Mutational analysis of a minibinder against a bacterial DUF4262 protein

A tryptophan in a loop of the target, a bacterial DUF4262 domain-containing protein, offers its broad indole ring to the first helix of a 68-residue minibinder. The structures and binding effects described here are all computed, and only experiment could confirm them.

Target sequence: MGHRANFVIIEDGEASAYVDGWAALGCTFAFAEGPRDAATGARGCEPTDELLPWAFAEAGYLIDHDQRVAIVFGVPDYDPQASDDGGWHAETWAAIEAGPEAFLRQIAPAWSGWTLWWDDRGTDAFADHLAERGITSIAAAPPTDRRSFERVRLDA

Starting binder sequence: GLTLDEFREIVGYFSRYKRALGHDDAARRFEAAAARRVVDGRVLPTADELLFIHMKFHHEARERERAQ

Predicted structure:
């Protein structure tokens, strides 16, 4: 199943996690809306007290309102103009091919004042952030994938 | 292609997303538009096409919101 998504929202030192079997389908489009709307969208998903293992989350984002830091992964697509008839534009396919850095640059205006990370370690990156914050209310399995992933940072 | 159950689950997710943002009218319109793409129990759109239909109504709701 290539559409599961996992979300973590941190505010006032507390974290909430969410999951949905289809949210990965539009995850980066939801993230592009900025910290408040992206968080609201995530909160509409199913609450959970554990992160999906890395291999089982195709996309997701963590939003830390306290530190103004966010972490996203998935397919680095962004289409501000979808076809009215439900078809794909050539521009949409070009945006999908642009990659994580281009994605972060395009959405940066909605995230003014935030540090954004694209991190293909997925939910393992979320677990690291929670651990750095000393938050233990959301369970994560130890990482089992030892591959090194590059990650992209952008100060919006 | 998508099964009818998969179609319903995807439409359900996008509808809940819109309602979470306070865009109930856009959610109902999206649901109706998506339903017209099922003919004789056959789901015509792909998951990506459903994403694009969702985004059409999402952008319309955001435009209306900005105009307020």
């Amino acid at each position: 199943m290539g559409h599961r998504a996992n979300f973590v929202i941190i505010e006032d030192g507390e974290a909430s996690a969410y999951v949905d079997g289809w949210a990965a389908l539009g995850c980066t489009f939801a993230f592009a809306e900025g910290p408040r709307d992206a968080a609201t969208g995530a909160r509409g998903c199913e609450p959970t007290d554990e992160l999906l293992p890395w291999a089982f989350a195709e996309a997701g984002y963590l939003i830390d309102h306290d530190q103004r830091v966010a972490i996203v992964f998935g397919v680095p697509d962004y289409d501000p103009q979808a076809s009215d008839d439900g078809g794909w534009h050539a521009e949409t396919w070009a945006a999908i091919e642009a990659g994580p850095e281009a994605f972060l640059r395009q959405i940066a205006p909605a995230w003014s004042g935030w540090t954004l990370w694209w991190d293909d370690r997925g939910t393992d990156a979320f677990a690291d952030h929670l651990a750095e914050r000393g938050i233990t209310s959301i369970a994560a399995a130890p990482p089992t994938d030892r591959r090194s992933f590059e990650r992209v940072r952008l100060d919006a | 292609g998508l099964t009818l159950d998969e179609f319903r689950e995807i439409v359900g997710y996008f509808s809940r997303y819109k309602r979470a943002l306070g865009h109930d009218d856009a959610a109902r319109r999206f649901e109706a538009a998506a339903a017209r793409r099922v003919v004789d129990g056959r789901v015509l759109p792909t998951a990506d096409e459903l994403l694009f239909i969702h985004m059409k109504f999402h952008h319309e709701a955001r435009e209306r919101e900005r105009a307020q």

That tryptophan is Trp22, and the binder's Glu6, Glu9, Ile10 and Tyr13 initially lie against it. The binder's third helix covers the target's Leu25, Phe29 and Trp88 and reaches the acidic Glu33 and Asp37. Each trial mutates the parent sequence, meaning the best binder found up to that point.

Trial 1. Next to the parent sequence, the F52R variant is predicted to bind far better. In the binder's third helix, Phe52 rests on target Ala82, Gly86 and Trp88, whereas arginine touches Ser83 and Trp88. This target loop is rich in aspartate, so a long cationic side chain plausibly suits it while still covering the indole, although no salt bridge appears. F52R is carried forward.

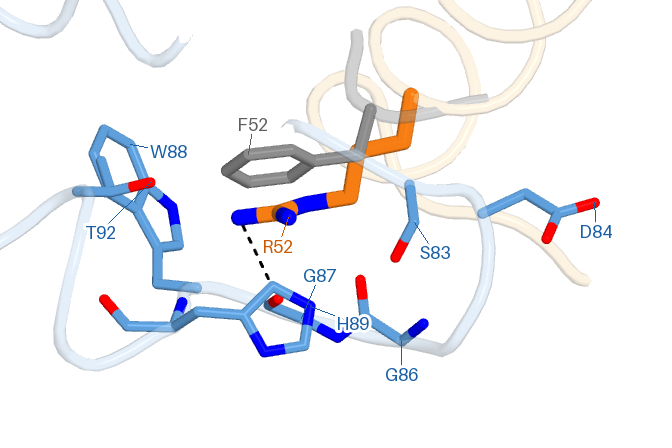
F52R near target Ser83, Asp84 and Trp88, with the old side chain gray, the new one orange and target residues blue. Throughout, dashed lines are the polar contacts of just the one model drawn; the description keeps to bonds found in a majority of the models.

Trial 2. Against the parent sequence, G12D/Y17R wins on predicted affinity. Both lie in the first helix, where position 12 has no steady target contact before or after. Arg17 keeps the tyrosine's contact with target Gly41, gives up Ala30 and hydrogen-bonds to target Tyr61. Elsewhere, binder Arg16 bonds to the target's Gly44 backbone, binder Met55 and His59 engage target Asp79, and binder Arg52 leaves Ser83. The credit cannot be divided, and both mutations are kept.

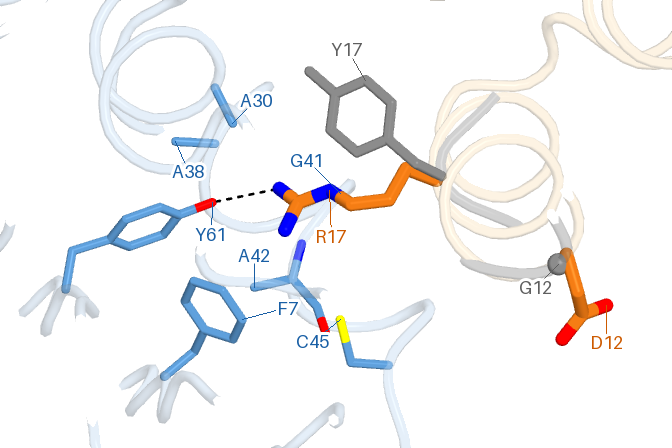
G12D/Y17R with target Ala30, Gly41 and Tyr61.

Trial 3. On this prediction, Y13A/A47R/R52N would make binding much weaker. In the parent, Tyr13 lies across target Asp20, Trp22 and Ala23, bonding to the Ala23 backbone, while Ala47 meets target Leu25 and Arg52 meets Trp88. The variant has no reliable placement. The lost ring, crowding at Leu25 or the shortened residue 52 could each contribute.

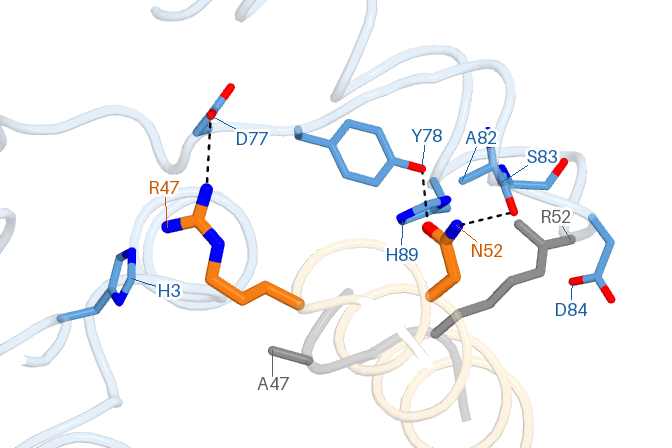
A47R and R52N with target Asp77, Tyr78, Ala82 and Ser83.

Trial 4. The computed affinity of I10R/R52H/R62S sinks far below the parent's. No trustworthy complex emerges. The mutations put a charge where Ile10 meets the target's hydrophobic Trp22 and Leu25, shorten the side chain on Trp88, and remove the cation paired with Glu33 and Asp37, so there are several possible causes.

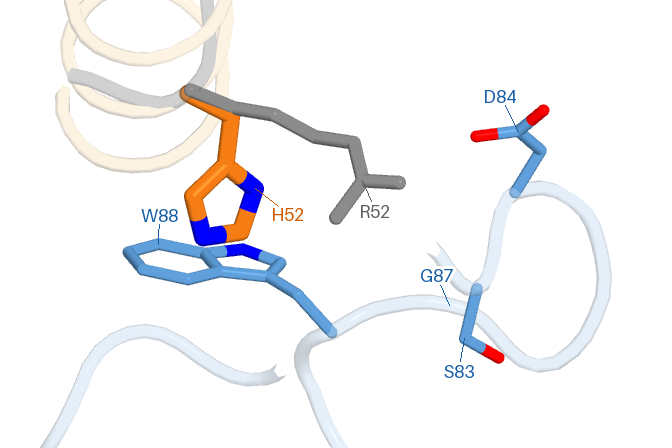
R52H overlaid on the parent's pose, near target Ser83, Asp84 and Trp88.

Trial 5. The modelled complex with R17Y/L51M is much less tight than the parent's. Tyr17 regains target Ala30 but lacks arginine's bond to Tyr61. In the third helix, Met51 keeps target Gly26 and Phe29 while trading Trp88 for Leu25. The binder shifts, and its Met55 and His59 leave target Asp79. This pairing cannot show what the reversion alone costs.

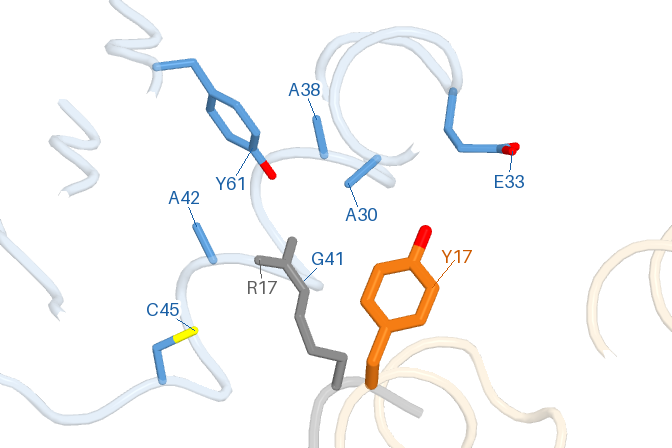
R17Y with target Ala30, Gly41 and Tyr61.

Trial 6. Compared with the parent, I10F is expected to bind far worse. Ile10 fits against target Trp22 and Leu25, but with phenylalanine the binder cannot be placed with confidence. Both side chains are hydrophobic, which suggests that shape matters here.

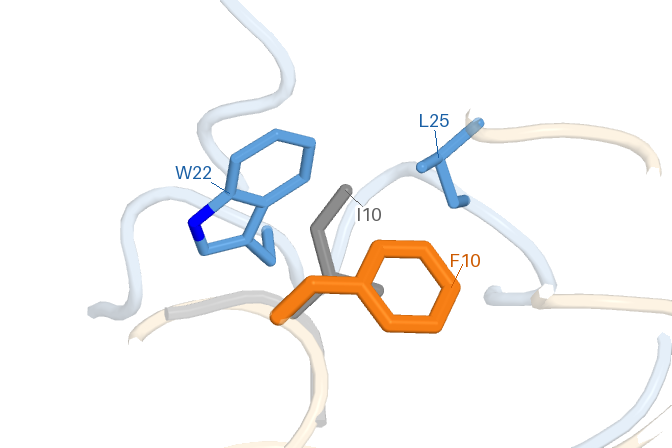
I10F beside target Trp22 and Leu25.

Trial 7. L51M alone loses heavily on predicted affinity. Leu51 touches target Gly26, Phe29 and Trp88, whereas methionine touches Gly26 and Tyr78. Binder Met55 moves from Asp79 to Trp88, and binder His58 and His59 lose their respective packing on Glu33 and bond to Asp79. Branched leucine probably seats the helix better than a flexible chain does, and this mutation could suffice to explain trial 5.

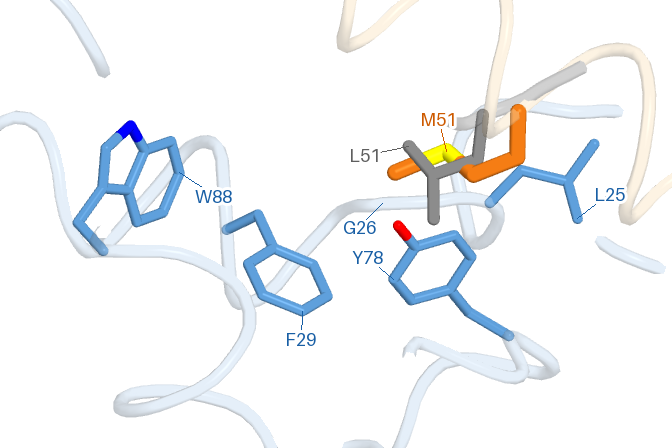
L51M among target Gly26, Phe29, Tyr78 and Trp88.

Trial 8. By this estimate, K56H would weaken binding greatly. Neither lysine nor histidine holds a steady target contact from this third-helix position, so the contacts do not explain the loss.

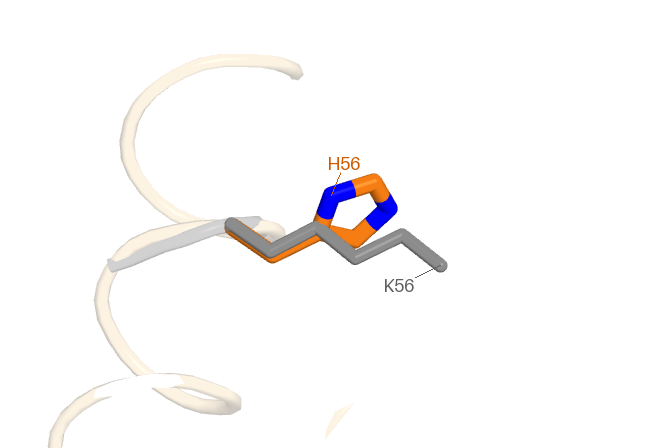
K56H, with no target residue near enough to be drawn.

Trial 9. The predicted affinity of R16E/L21Y/D48S falls well below the parent's, and the binding arrangement becomes uncertain. Parent Arg16 forms a salt bridge with target Asp20, which glutamate would be expected to repel. Tyrosine also adds bulk where Leu21 meets target Asp37 and Thr40, and serine replaces the Asp48 lying on target Trp88. None is tested separately.

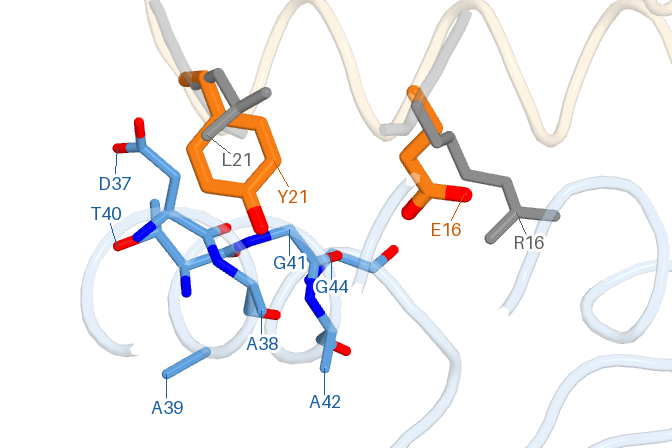
R16E and L21Y overlaid on the parent's pose, near target Asp37, Thr40 and Gly44.

Trial 10. The Y13A/M55L complex is computed to be much looser than the parent's, with no dependable geometry. Alanine cannot reproduce the tyrosine's cover of target Trp22 or its bond to the Ala23 backbone, and leucine reshapes the residue lying on target Phe29 and Asp79. Y13A also occurs in trial 3, which casts suspicion on it without isolating it.

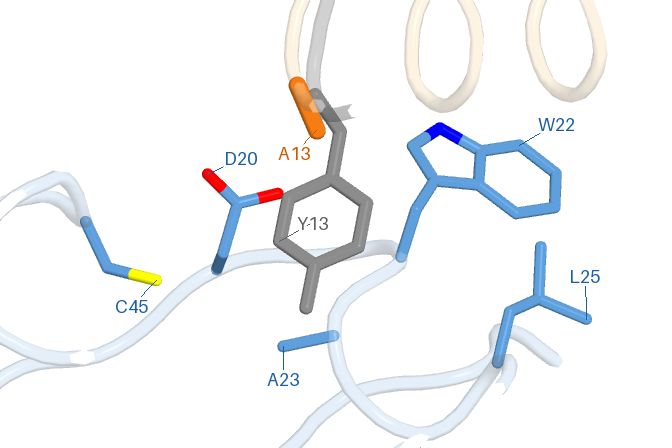
Y13A overlaid on the parent's pose, with target Asp20, Trp22 and Ala23.

Trial 11. Next to the parent, H59Y is predicted to bind about equally well. Histidine's hydrogen bond to target Asp79 disappears, as does binder Met55's contact there, and the tyrosine only grazes target Phe29, Glu33, Tyr78 and Pro80. The bond thus seems replaceable. The parent is retained.

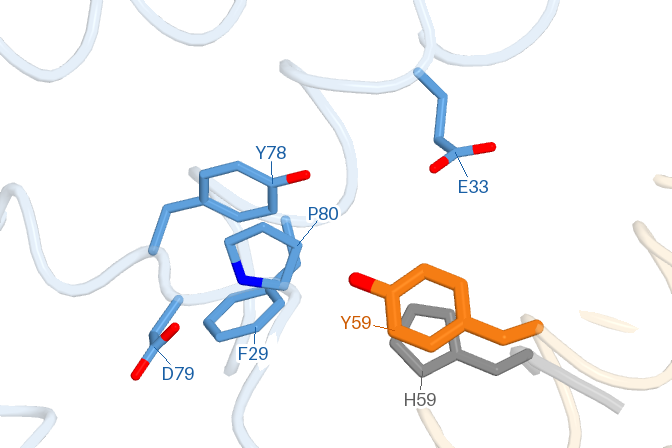
H59Y with target Phe29, Glu33, Asp79 and Pro80.

Trial 12. R16K roughly ties with the parent on predicted affinity. Lysine preserves the salt bridge to target Asp20 and rests against Gly44 instead of bonding to its backbone, while binder Met55 and His59 release target Asp79. Either cation appears adequate, and Arg16 stays.

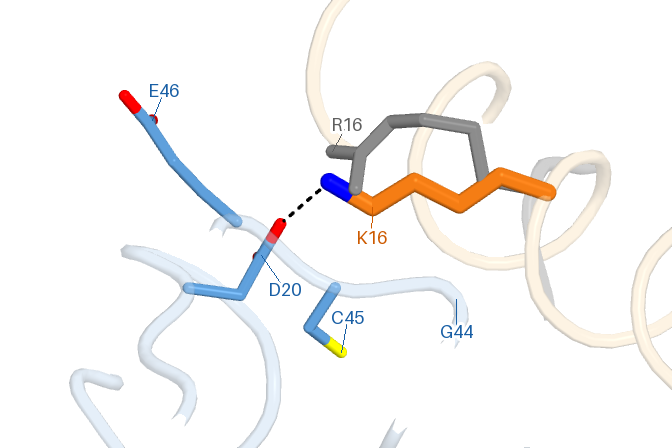
R16K with target Asp20 and Gly44.

Trial 13. On this prediction, L51M/R62K would make binding much weaker. Met51 holds target Gly26 and Phe29 but loses Trp88, the binder shifts, and its contacts with Asp79 lapse. Lys62 still pairs with target Glu33 and Asp37, though without arginine's packing on Asp37. Given trial 7, methionine is the likelier cause.

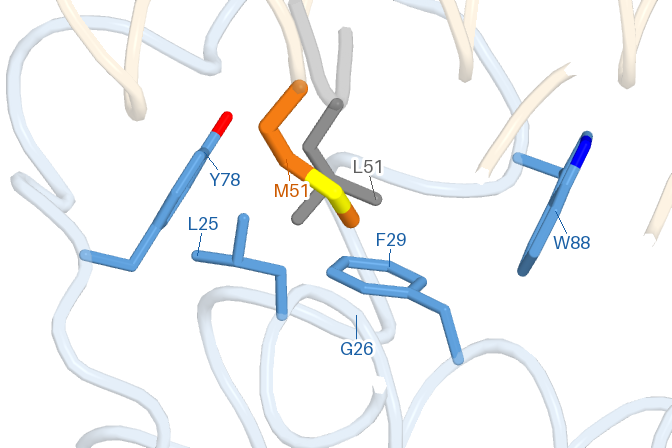
L51M with target Gly26, Phe29 and Trp88.

Trial 14. The computed affinity of L21M/A47S/D48E drops far below the parent's. These modest changes alter the side chain on target Asp37 and Thr40, put a hydroxyl beside Leu25, and lengthen the acid against Trp88. No credible complex is obtained, so the cause remains unresolved.

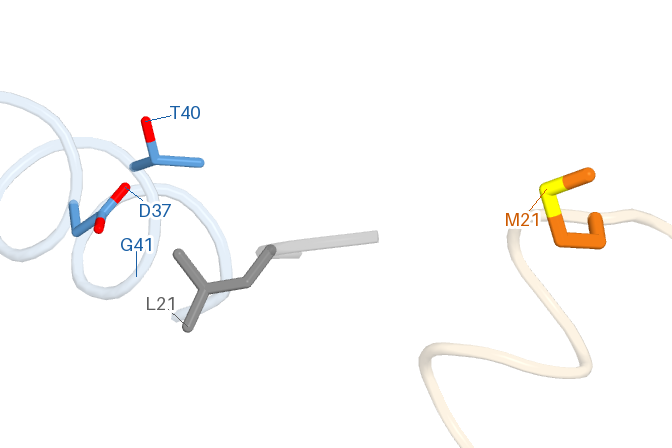
L21M overlaid on the parent's pose, near target Asp37, Thr40 and Gly41.

Trial 15. The E9D/I10M/H59Y complex is predicted to be far less tight than the parent's, and its geometry is unreliable. Aspartate shortens the side chain that hydrogen-bonds to target Trp22, while methionine removes the branching against Trp22 and Leu25. Since H59Y alone is neutral, these first-helix changes are the more probable source.

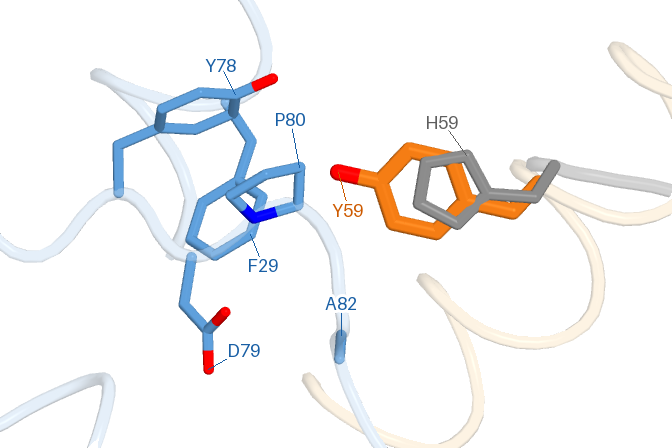
H59Y with target Phe29, Tyr78, Asp79 and Pro80.

Trial 16. Relative to the parent, I10H is expected to bind far worse. No convincing placement is found. A flat, polar imidazole is presumably a poor substitute for isoleucine against target Trp22 and Leu25.

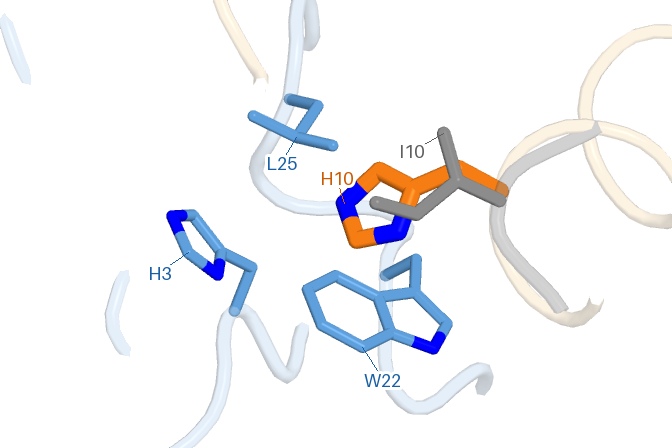
I10H overlaid on the parent's pose, beside target Trp22 and Leu25.

Trial 17. I10L loses by a wide margin on predicted affinity, again without a well-defined complex. Leucine matches isoleucine in size and hydrophobicity but branches one carbon farther from the backbone. The surface of target Trp22 and Leu25 therefore seems to select isoleucine's particular shape, consistent with every replacement tried here.

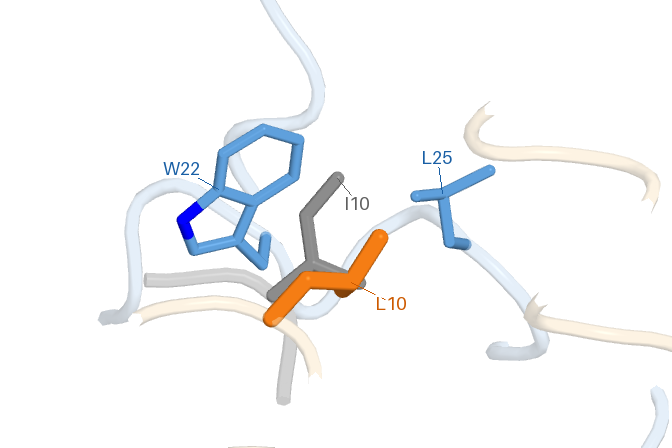
I10L beside target Trp22 and Leu25.

Trial 18. By this estimate, R62Y would weaken binding sharply. Arg62, near the end of the third helix, forms salt bridges with target Glu33 and Asp37. Neutral tyrosine cannot do so, which plausibly explains why the variant finds no secure position.

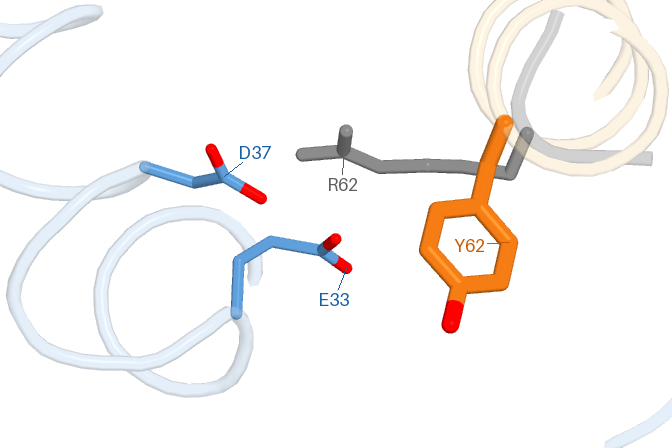
R62Y overlaid on the parent's pose, with target Glu33 and Asp37.

Trial 19. The predicted affinity of K56H/H59Y/R62K rises above the parent's. Where Lys56 has no steady contact, His56 bonds to the backbone of target Ala82 and Asp84 and lies against Ser83 and Asp84. Tyr59 bonds to the Asp79 backbone and covers Asp79 and Pro80, and Lys62 preserves the salt bridges to Glu33 and Asp37. Binder Arg52 now pairs with target Asp77, and binder Arg37 bonds to the target's Asp85 backbone. Against this, binder Asp48 approaches the like-charged Asp77, Arg16 loses its bond to Gly44, and Met55 leaves Asp79. Alone, K56H is strongly unfavorable and H59Y neutral, so the gain appears to depend on the combination, perhaps through a joint fit to the acidic loop. All three are kept.

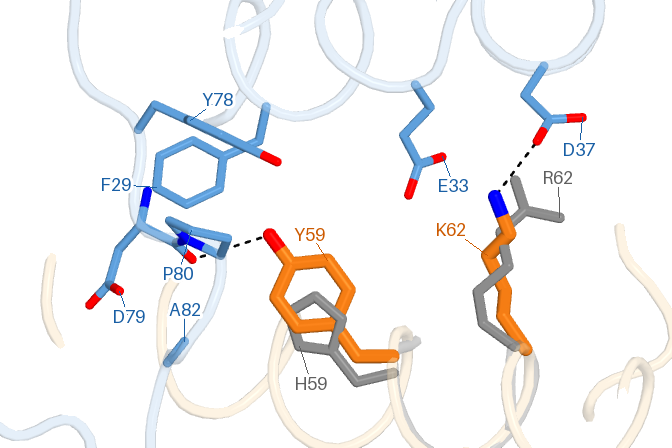
H59Y and R62K with target Glu33, Asp37, Asp79 and Pro80.

The best design is that of trial 19, carrying G12D/Y17R/F52R/K56H/H59Y/R62K. Its interface is modelled with confidence, and it is predicted to bind far better than the starting binder.

Final binder sequence: GLTLDEFREIVDYFSRRKRALGHDDAARRFEAAAARRVVDGRVLPTADELLRIHMHFHYEAKERERAQ

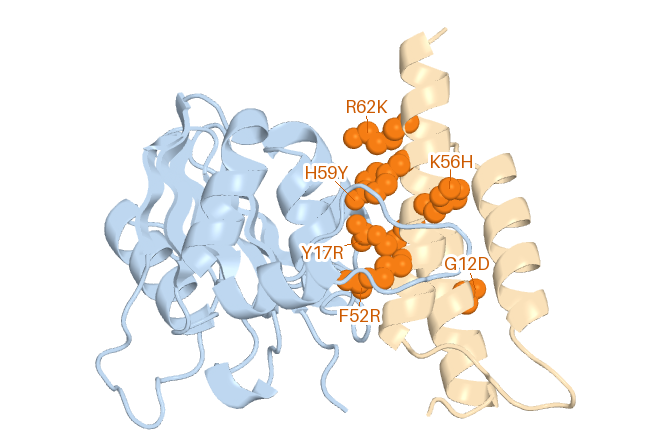
The whole final complex, with the target pale blue, the binder pale orange and side chains that differ from the start as orange spheres.

For this target, the predictions favor closely fitted hydrophobic side chains flanked by cations. Binder position 10 calls for isoleucine against target Trp22 and Leu25, and position 51 for leucine against Gly26 and Phe29. Tyr13 over target Trp22 also seems worth keeping, although it is only replaced alongside other mutations. Around these, the models favor arginine at 52 by target Trp88 and Asp77, and a cation at 62 facing Glu33 and Asp37. Either arginine or lysine serves at 16, and Arg17 is supported together with Asp12. Along the target's loop from Asp79 to Asp84, His56 and Tyr59 supply backbone hydrogen bonds, but are favored only as a set with Lys62. The predictions argue against even conservative changes at 10, methionine at 51, loss of the positive charge at 62, and histidine at 56 on its own.